# Side-chain swaps in a nanobody against a Deinococcus tautomerase

Target, a tautomerase from Deinococcus: MANIKIYGHKAFLDSSKEVLSEAIHKAVVVALQYPLDKKFHRFLPLEEGYFIHPEDRSEKYLDIEIHMFEGRTESTKRALIEQLFTQLEQVGVTRQNVEVILIETPKVNWGIRGKNGADLALNYKVEV

Starting nanobody (both chains numbered sequentially): EVQLVESGGGLVQAGGSLRLSCVASGITSNLDFMAWYRQPPGNERDWVATIAKKGTLAADSVKGRFTVSRDNAKNTLYLQMNSLEPEDTATYYCWDMRRQIWGQGTLVTVSS

Folding the sequences together gives this model.
Amino acid sequence: MANIKIYGHKAFLDSSKEVLSEAIHKAVVVALQYPLDKKFHRFLPLEEGYFIHPEDRSEKYLDIEIHMFEGRTESTKRALIEQLFTQLEQVGVTRQNVEVILIETPKVNWGIRGKNGADLALNYKVEV
Amino acid sequence: EVQLVESGGGLVQAGGSLRLSCVASGITSNLDFMAWYRQPPGNERDWVATIAKKGTLAADSVKGRFTVSRDNAKNTLYLQMNSLEPEDTATYYCWDMRRQIWGQGTLVTVSS
């Protein structure tokens, strides 16, 4: 399970959200062996003056939070972060403009389609 | 098998225009999330423009001069390049984002 929040400047997100969503999803699919059809993206546009960051970031600055099940190895989490940098760079967002936080939560703390996360049958490995 | 074949490159005077084509054989769906890249001589490959399902995005260096478009009936992606400058000299590549495949490239040379 990967629920993703993408914070960015409104003007940039308004023009780019389709491309950004596809790049971020590709990173998750590659790094986590994640199902192609399980895209849960929330774009959170911030108005001018409401997204403060250092000047060495540009108007393309992204803050990305990925909520996922616990159980991924360190090497898998490192690969996910590197894939995010790689995929976003391929669509014009420099590595300097990307920050990512991975937020792992036990399966029992998830409610998904009327079931507890601990009771779901998954079509991908969590502990990879 | 899916293949991407670029064409339309060549020699053009500064200030001129050129249209590149990328024919995507073996794709039966709409051409979504397709991109143009360019590699100037002796340099790394740089992103130029991407076409999504509903819109397009272009690098700041070509914004207002280059336009990406598609014709799904012909399985063809286009790059319209206007107001060309010597700095636009590069091999231009078509890229399928979802399949992660590249075309072979077409050379554009802009003379001063």

All structures and binding outcomes here were computed, with no laboratory measurements behind them.

## 1. F33M + M97L

By the model's reckoning, F33M + M97L bound more weakly than the parent sequence, the best design to that point. The binder's Phe33, in CDR1, had rested on target Glu18, Val19 and Glu22, and Met97, in CDR3, on Glu22, Ala23 and Val91. The mutant could not be placed reliably. Both replacements were hydrophobic, so shape may have mattered more than greasiness.

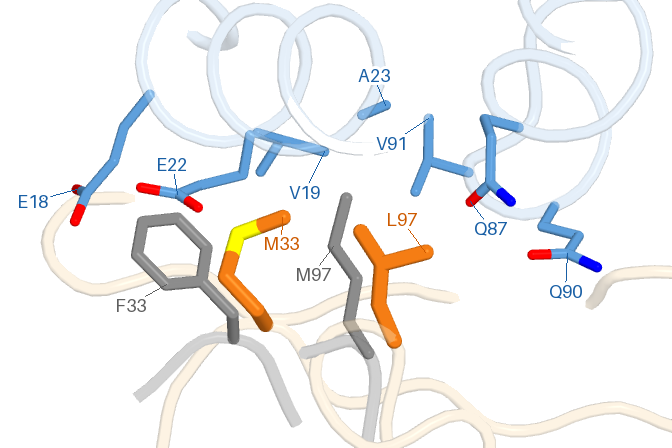
F33M and M97L near target Val19, Glu22 and Val91, with old side chains gray, new ones orange and target residues blue. The close-ups each come from a single predicted structure, whose polar contacts are dashed; the discussion ignores those that don't recur across predictions.

## 2. F33L + G55D

The affinity prediction for F33L + G55D was a decline from the parent sequence. No dependable pose emerged. Leucine removed the flat ring at binder position 33, while aspartate put a negative charge in CDR2, where Gly55 had grazed the target's acidic Glu18. Either could have been responsible.

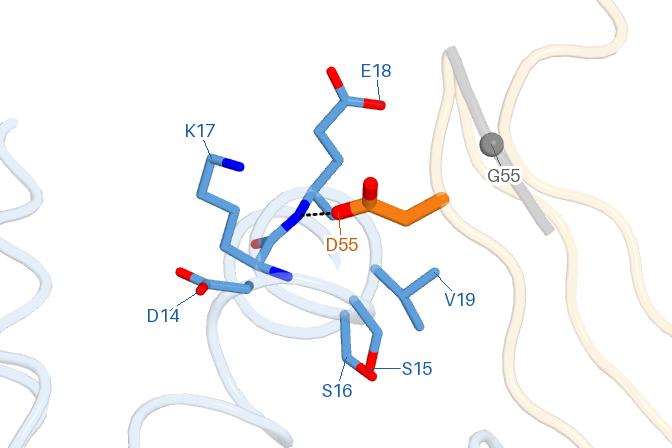
G55D beside target Glu18 and Val19.

## 3. S29D + N30G + R98Y

All told, S29D + N30G + R98Y was predicted to bind far more strongly, and it became the parent sequence. In CDR3, Arg98 had formed a salt bridge with target Glu22 and a backbone hydrogen bond to Lys26. Tyr98 instead hydrogen-bonded to Glu22 and lay against Glu22, Lys26 and Leu36, suggesting that this patch suited a broad ring with a polar group.

The binder's Phe33 also shifted from target Glu18 and Val19 toward Ala23. Positions 29 and 30 made no lasting contact before or after, but could have reshaped CDR1, so tyrosine could not take sole credit.

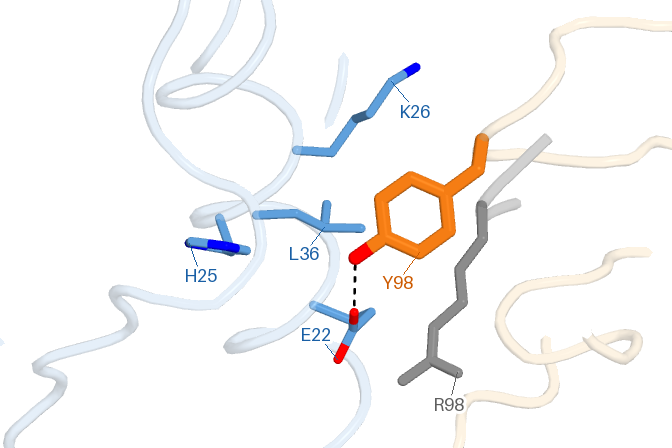
R98Y among target Glu22, His25, Lys26 and Leu36.

## 4. F33L + Y98F

The binder was altered by F33L + Y98F, and its predicted grip loosened greatly. The complex became uncertain. Phenylalanine kept the ring at 98 but lacked the hydroxyl for bonding to target Glu22. That loss was a plausible cause, although F33L also removed the ring lying on Glu22 and Ala23.

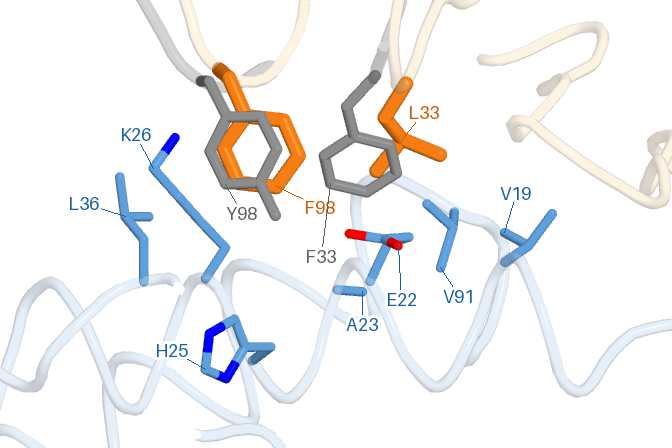
Y98F and F33L near target Glu22, Ala23 and Lys26.

## 5. F33R + G55K

The model judged F33R + G55K a much weaker binder than the parent sequence and found no convincing pose. Positive charges might have seemed suited to target Glu18 and Glu22. However, arginine replaced a ring packed partly on nonpolar Ala23, and lysine added bulk at Gly55, close to Val19, perhaps outweighing any attraction.

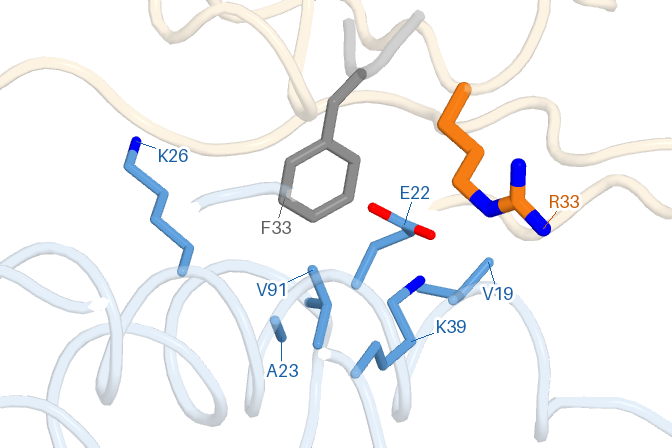
F33R near target Val19, Glu22, Ala23 and Lys26.

## 6. T50S + A52G + G55A

For T50S + A52G + G55A, computed affinity fell steeply, and the binder's position was unresolved. In CDR2, Thr50 had touched target Val19 and Val91, and Ala52 had touched Val19 and Glu22. Each lost a methyl group, probably thinning the packing around Val19, while the methyl added at 55 may have strained the loop.

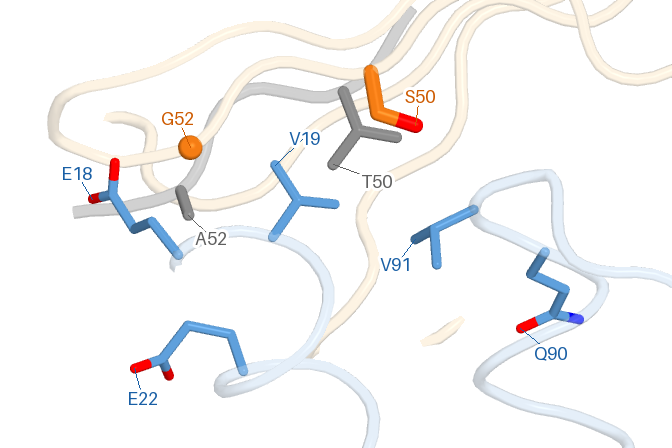
T50S and A52G near target Val19, Glu22 and Val91.

## 7. F33N + K54R + G55P

Overall, F33N + K54R + G55P was expected to bind far more weakly. It yielded no trustworthy pose. Arginine preserved the charge of Lys54, which had leaned on target Glu18. The likelier culprits were asparagine, too small and polar to mimic Phe33, and proline, which restricted the backbone where glycine had been flexible.

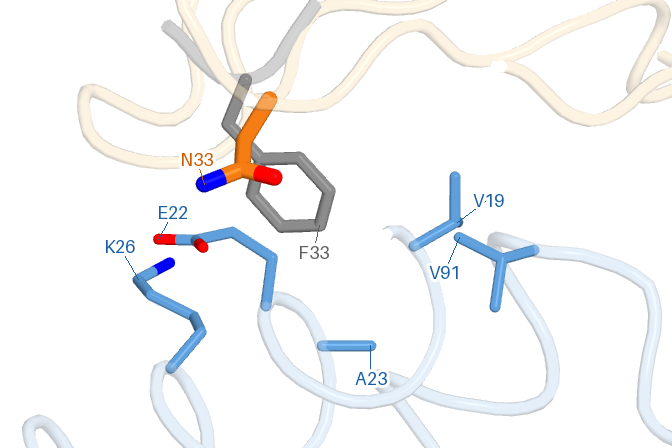
F33N near target Glu22 and Ala23, with the mutant overlaid on the parent's pose.

## 8. W95S + M97H + Q100D

With W95S + M97H + Q100D, the modelled grip tightened, and all three CDR3 swaps were carried forward. Gln100 had only brushed target Lys26, whereas Asp100 formed a salt bridge with it, an appealing explanation for the gain. His97 kept the backbone hydrogen bond that Met97 had made to Lys26 and added packing on Gln90. Ser95 gave up only a marginal contact with Gln90. The mutant improved even though the binder's Tyr98 stopped packing on Glu22.

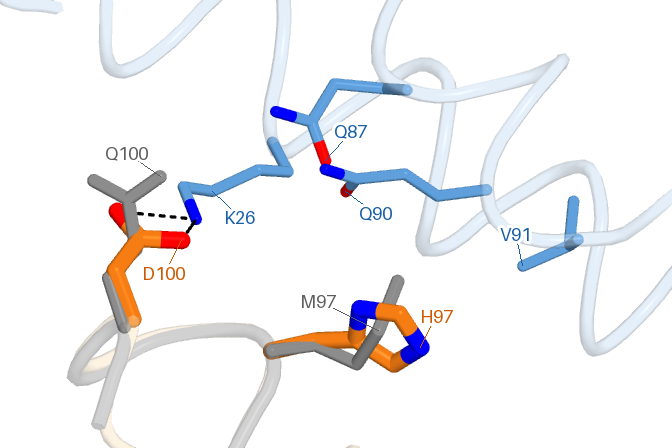
M97H and Q100D near target Lys26 and Gln90.

## 9. F33Y + L57S

By the model's estimate, F33Y + L57S was a weaker binder than the parent sequence. Tyr33 retained the packing on target Glu22 and Ala23 and added a hydrogen bond to the Ala23 backbone. In CDR2, Ser57 kept Leu57's contact with Val19 but lost Ser16. The contacts did not settle the cause, though shielding either new hydroxyl from water could have been costly.

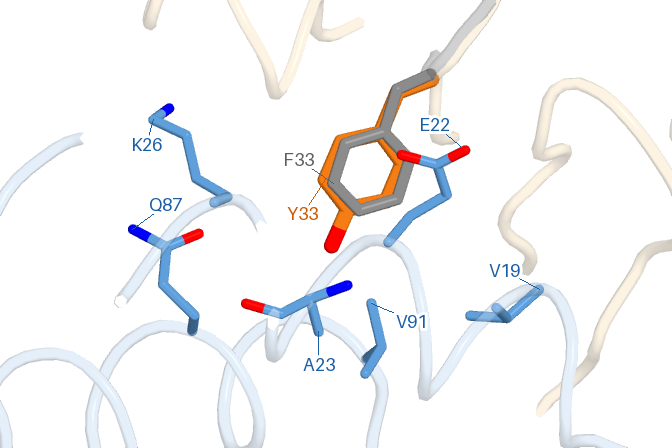
F33Y near target Val19, Glu22 and Ala23.

## 10. A52V + H97M

The affinity forecast for A52V + H97M was an improvement, making this mutant the parent sequence. Val52 reached target Glu18 while keeping alanine's contacts with Val19 and Glu22, so its extra methyl groups probably filled space along that helix. The restored Met97 matched histidine's backbone bond to Lys26 and packing on Gln90, showing that neither contact required histidine.

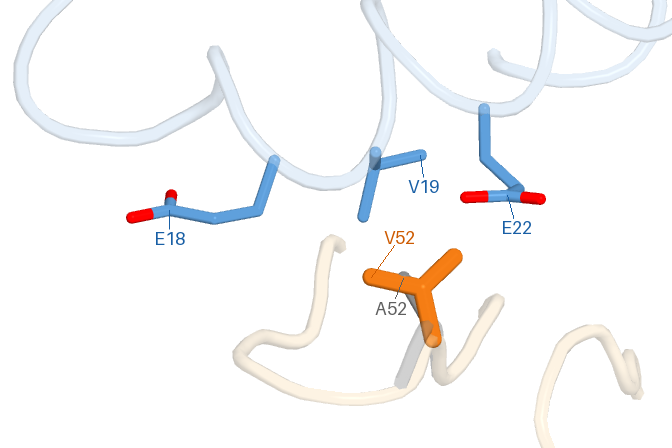
A52V against target Glu18, Val19 and Glu22.

## 11. T50M + T56F + Y98I

Taken together, T50M + T56F + Y98I was predicted to bind much more weakly, with no well-defined complex. Isoleucine could not reproduce Tyr98's hydrogen bond to target Glu22 or its flat face. The CDR2 swaps may also have caused crowding, since Thr50 already met Val19 and Val91, and Thr56 skimmed Ser15 and Val19.

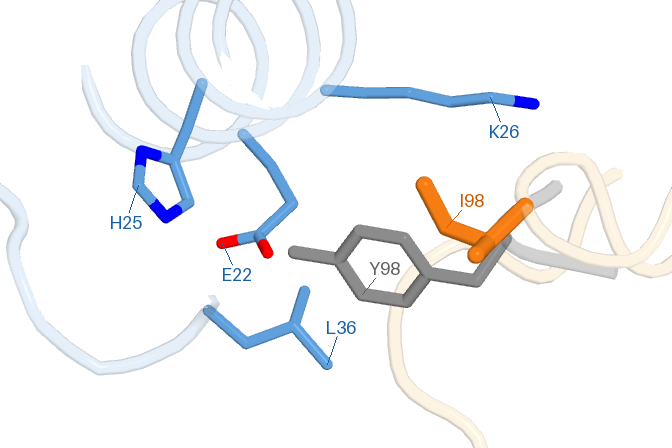
Y98I near target Glu22, Lys26 and Leu36, with the mutant overlaid on the parent's pose.

## 12. V52T + A58Y + D100E

The binder received V52T + A58Y + D100E, and its computed hold slackened. Thr52, shaped like valine but more polar, kept target Val19 and Glu22 and lost Glu18, which the binder's Lys54 now packed against. Glu100 preserved the salt bridge to Lys26 and added packing, while position 58 stayed out of steady contact. Poorer nonpolar packing at 52 was one possible explanation.

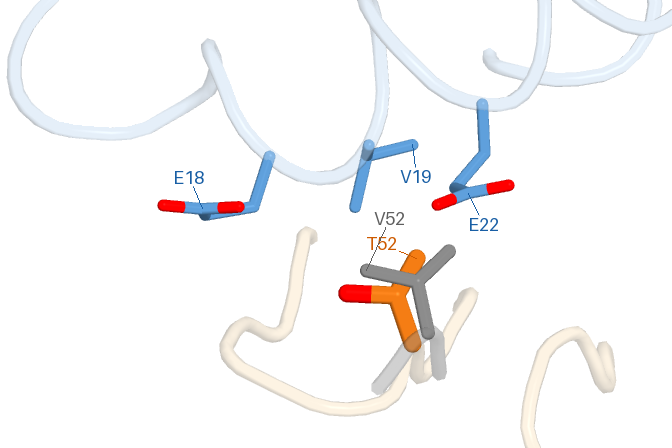
V52T beside target Glu18, Val19 and Glu22.

## 13. K54T + G55D + T56P

The model rated K54T + G55D + T56P a far weaker binder than the parent sequence. Asp55 pressed against target Glu18, bringing two negative charges together, while Thr54 removed a nearby positive charge and lost its light touch on Glu18. Pro56 grazed Ser15 but no longer Val19. Repulsion probably contributed, perhaps along with a stiffened CDR2.

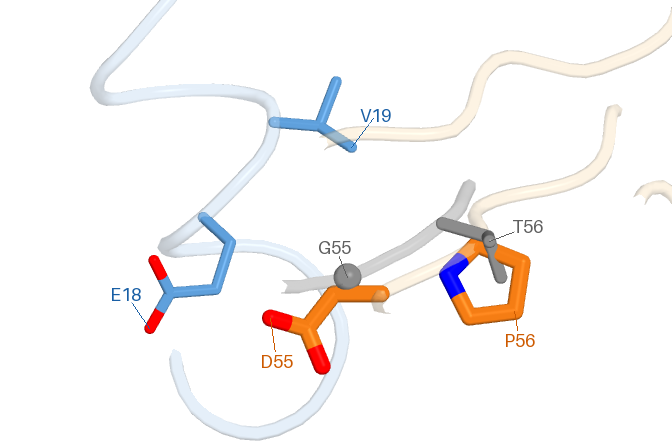
G55D and T56P near target Glu18 and Val19.

## 14. T56Y + L57W + M97E

Predicted affinity dropped sharply for T56Y + L57W + M97E, and no credible pose was obtained. Two large rings may have overfilled the region by target Ser15, Ser16 and Val19, where Thr56 and Leu57 had sat. Glutamate also introduced a charge where Met97 had packed on Gln90.

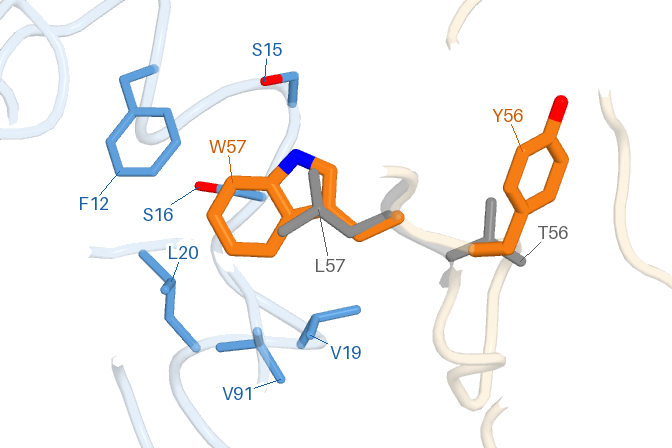
L57W and T56Y near target Ser15, Ser16 and Val19, with the mutant overlaid on the parent's pose.

## 15. S95W + Y98R

On balance, S95W + Y98R was expected to bind far more weakly, and its placement was unreliable. Both swaps restored starting residues. Arginine could in principle pair with target Glu22 again, but lacked the ring that had covered Lys26 and Leu36. This supported an aromatic preference at 98, although replacing the noncontacting Ser95 with bulky tryptophan may also have hurt.

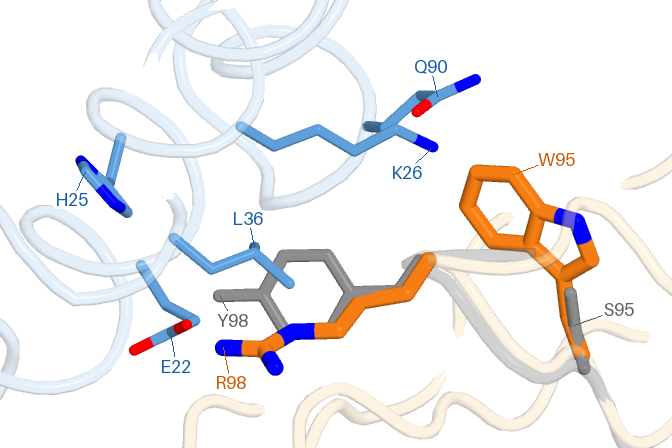
Y98R and S95W near target Glu22, Lys26 and Gln90, with the mutant overlaid on the parent's pose.

## 16. K54R + L57Y + M97D

After K54R + L57Y + M97D, the predicted grip was much looser, and the model could not settle on a pose. Arginine was a conservative swap near target Glu18. As in mutant 14, however, a ring replaced Leu57 beside Ser16 and Val19, and an acid replaced Met97 beside Gln90. Because these changes again came together, their effects could not be separated.

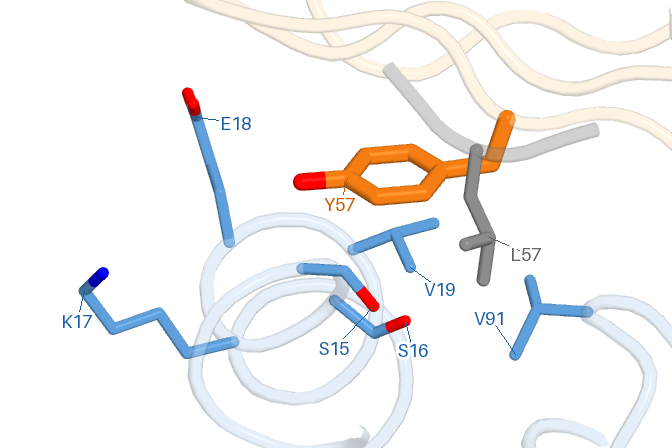
L57Y near target Ser15, Ser16 and Val19.

## 17. L57A + Y98W

By the model's reckoning, L57A + Y98W bound more strongly than the parent sequence, and both swaps were kept. Trp98 preserved the hydrogen bond to target Glu22, as its ring NH allowed, and extended packing from Lys26 and Leu36 to Glu22, His25 and Val29. This wider coverage probably drove the gain. Ala57 held Val19 but lost Ser16, just as Ser57 had, suggesting that the Ser16 contact was dispensable.

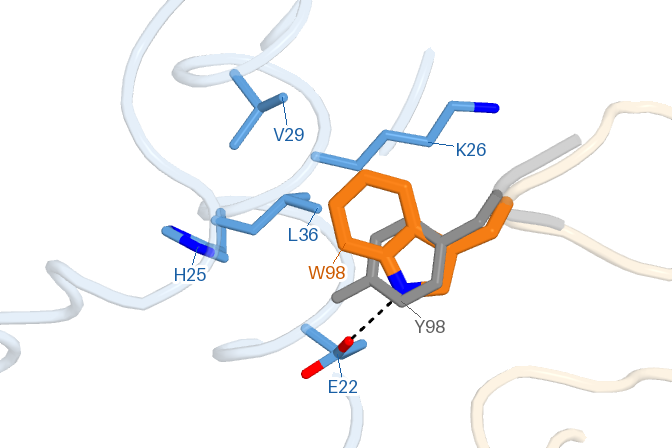
Y98W against target Glu22, His25, Lys26, Val29 and Leu36.

## What the predictions favored

Mutant 17 was the best design overall, with a confidently modelled interface and far stronger predicted binding than the start. It carried S29D + N30G + A52V + L57A + W95S + R98W + Q100D.

Final sequence: EVQLVESGGGLVQAGGSLRLSCVASGITDGLDFMAWYRQPPGNERDWVATIVKKGTAAADSVKGRFTVSRDNAKNTLYLQMNSLEPEDTATYYCSDMWRDIWGQGTLVTVSS

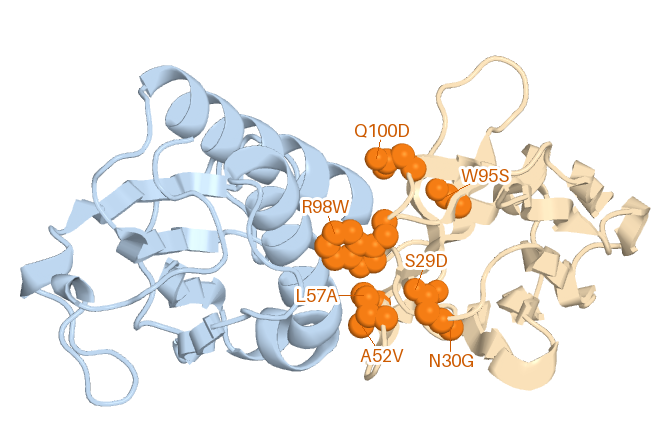
The whole final complex, with the target pale blue, the binder pale orange and side chains differing from the start as orange spheres.

The predictions favored covering the target's helical face from Glu18 to Val29, though no swap was tested alone. At binder position 98, they favored a large aromatic able to hydrogen-bond to Glu22 while lying across Lys26 and Leu36. Phe33 covered Glu22, Ala23 and Lys26, and every mutant replacing it fared worse. Target Lys26 was met by an acid at 100 and the backbone of 97, where methionine or histidine also packed on Gln90.

Around target Val19, compact side chains were preferred: Thr50, Val52 and Ala57, with glycine retained at 55. The framework, never varied, completed the interface. Its Tyr37 bonded to the backbone of target Gln90, Trp47 covered Gln90, Val91 and Gly92, and Asp60 paired with Lys60 despite lying near acidic Glu59.

The predictions argued against negative charge facing target Glu18, bulky rings at binder positions 56 and 57, acids at 97, and any side chain at 98 lacking either the ring or the hydrogen-bond donor.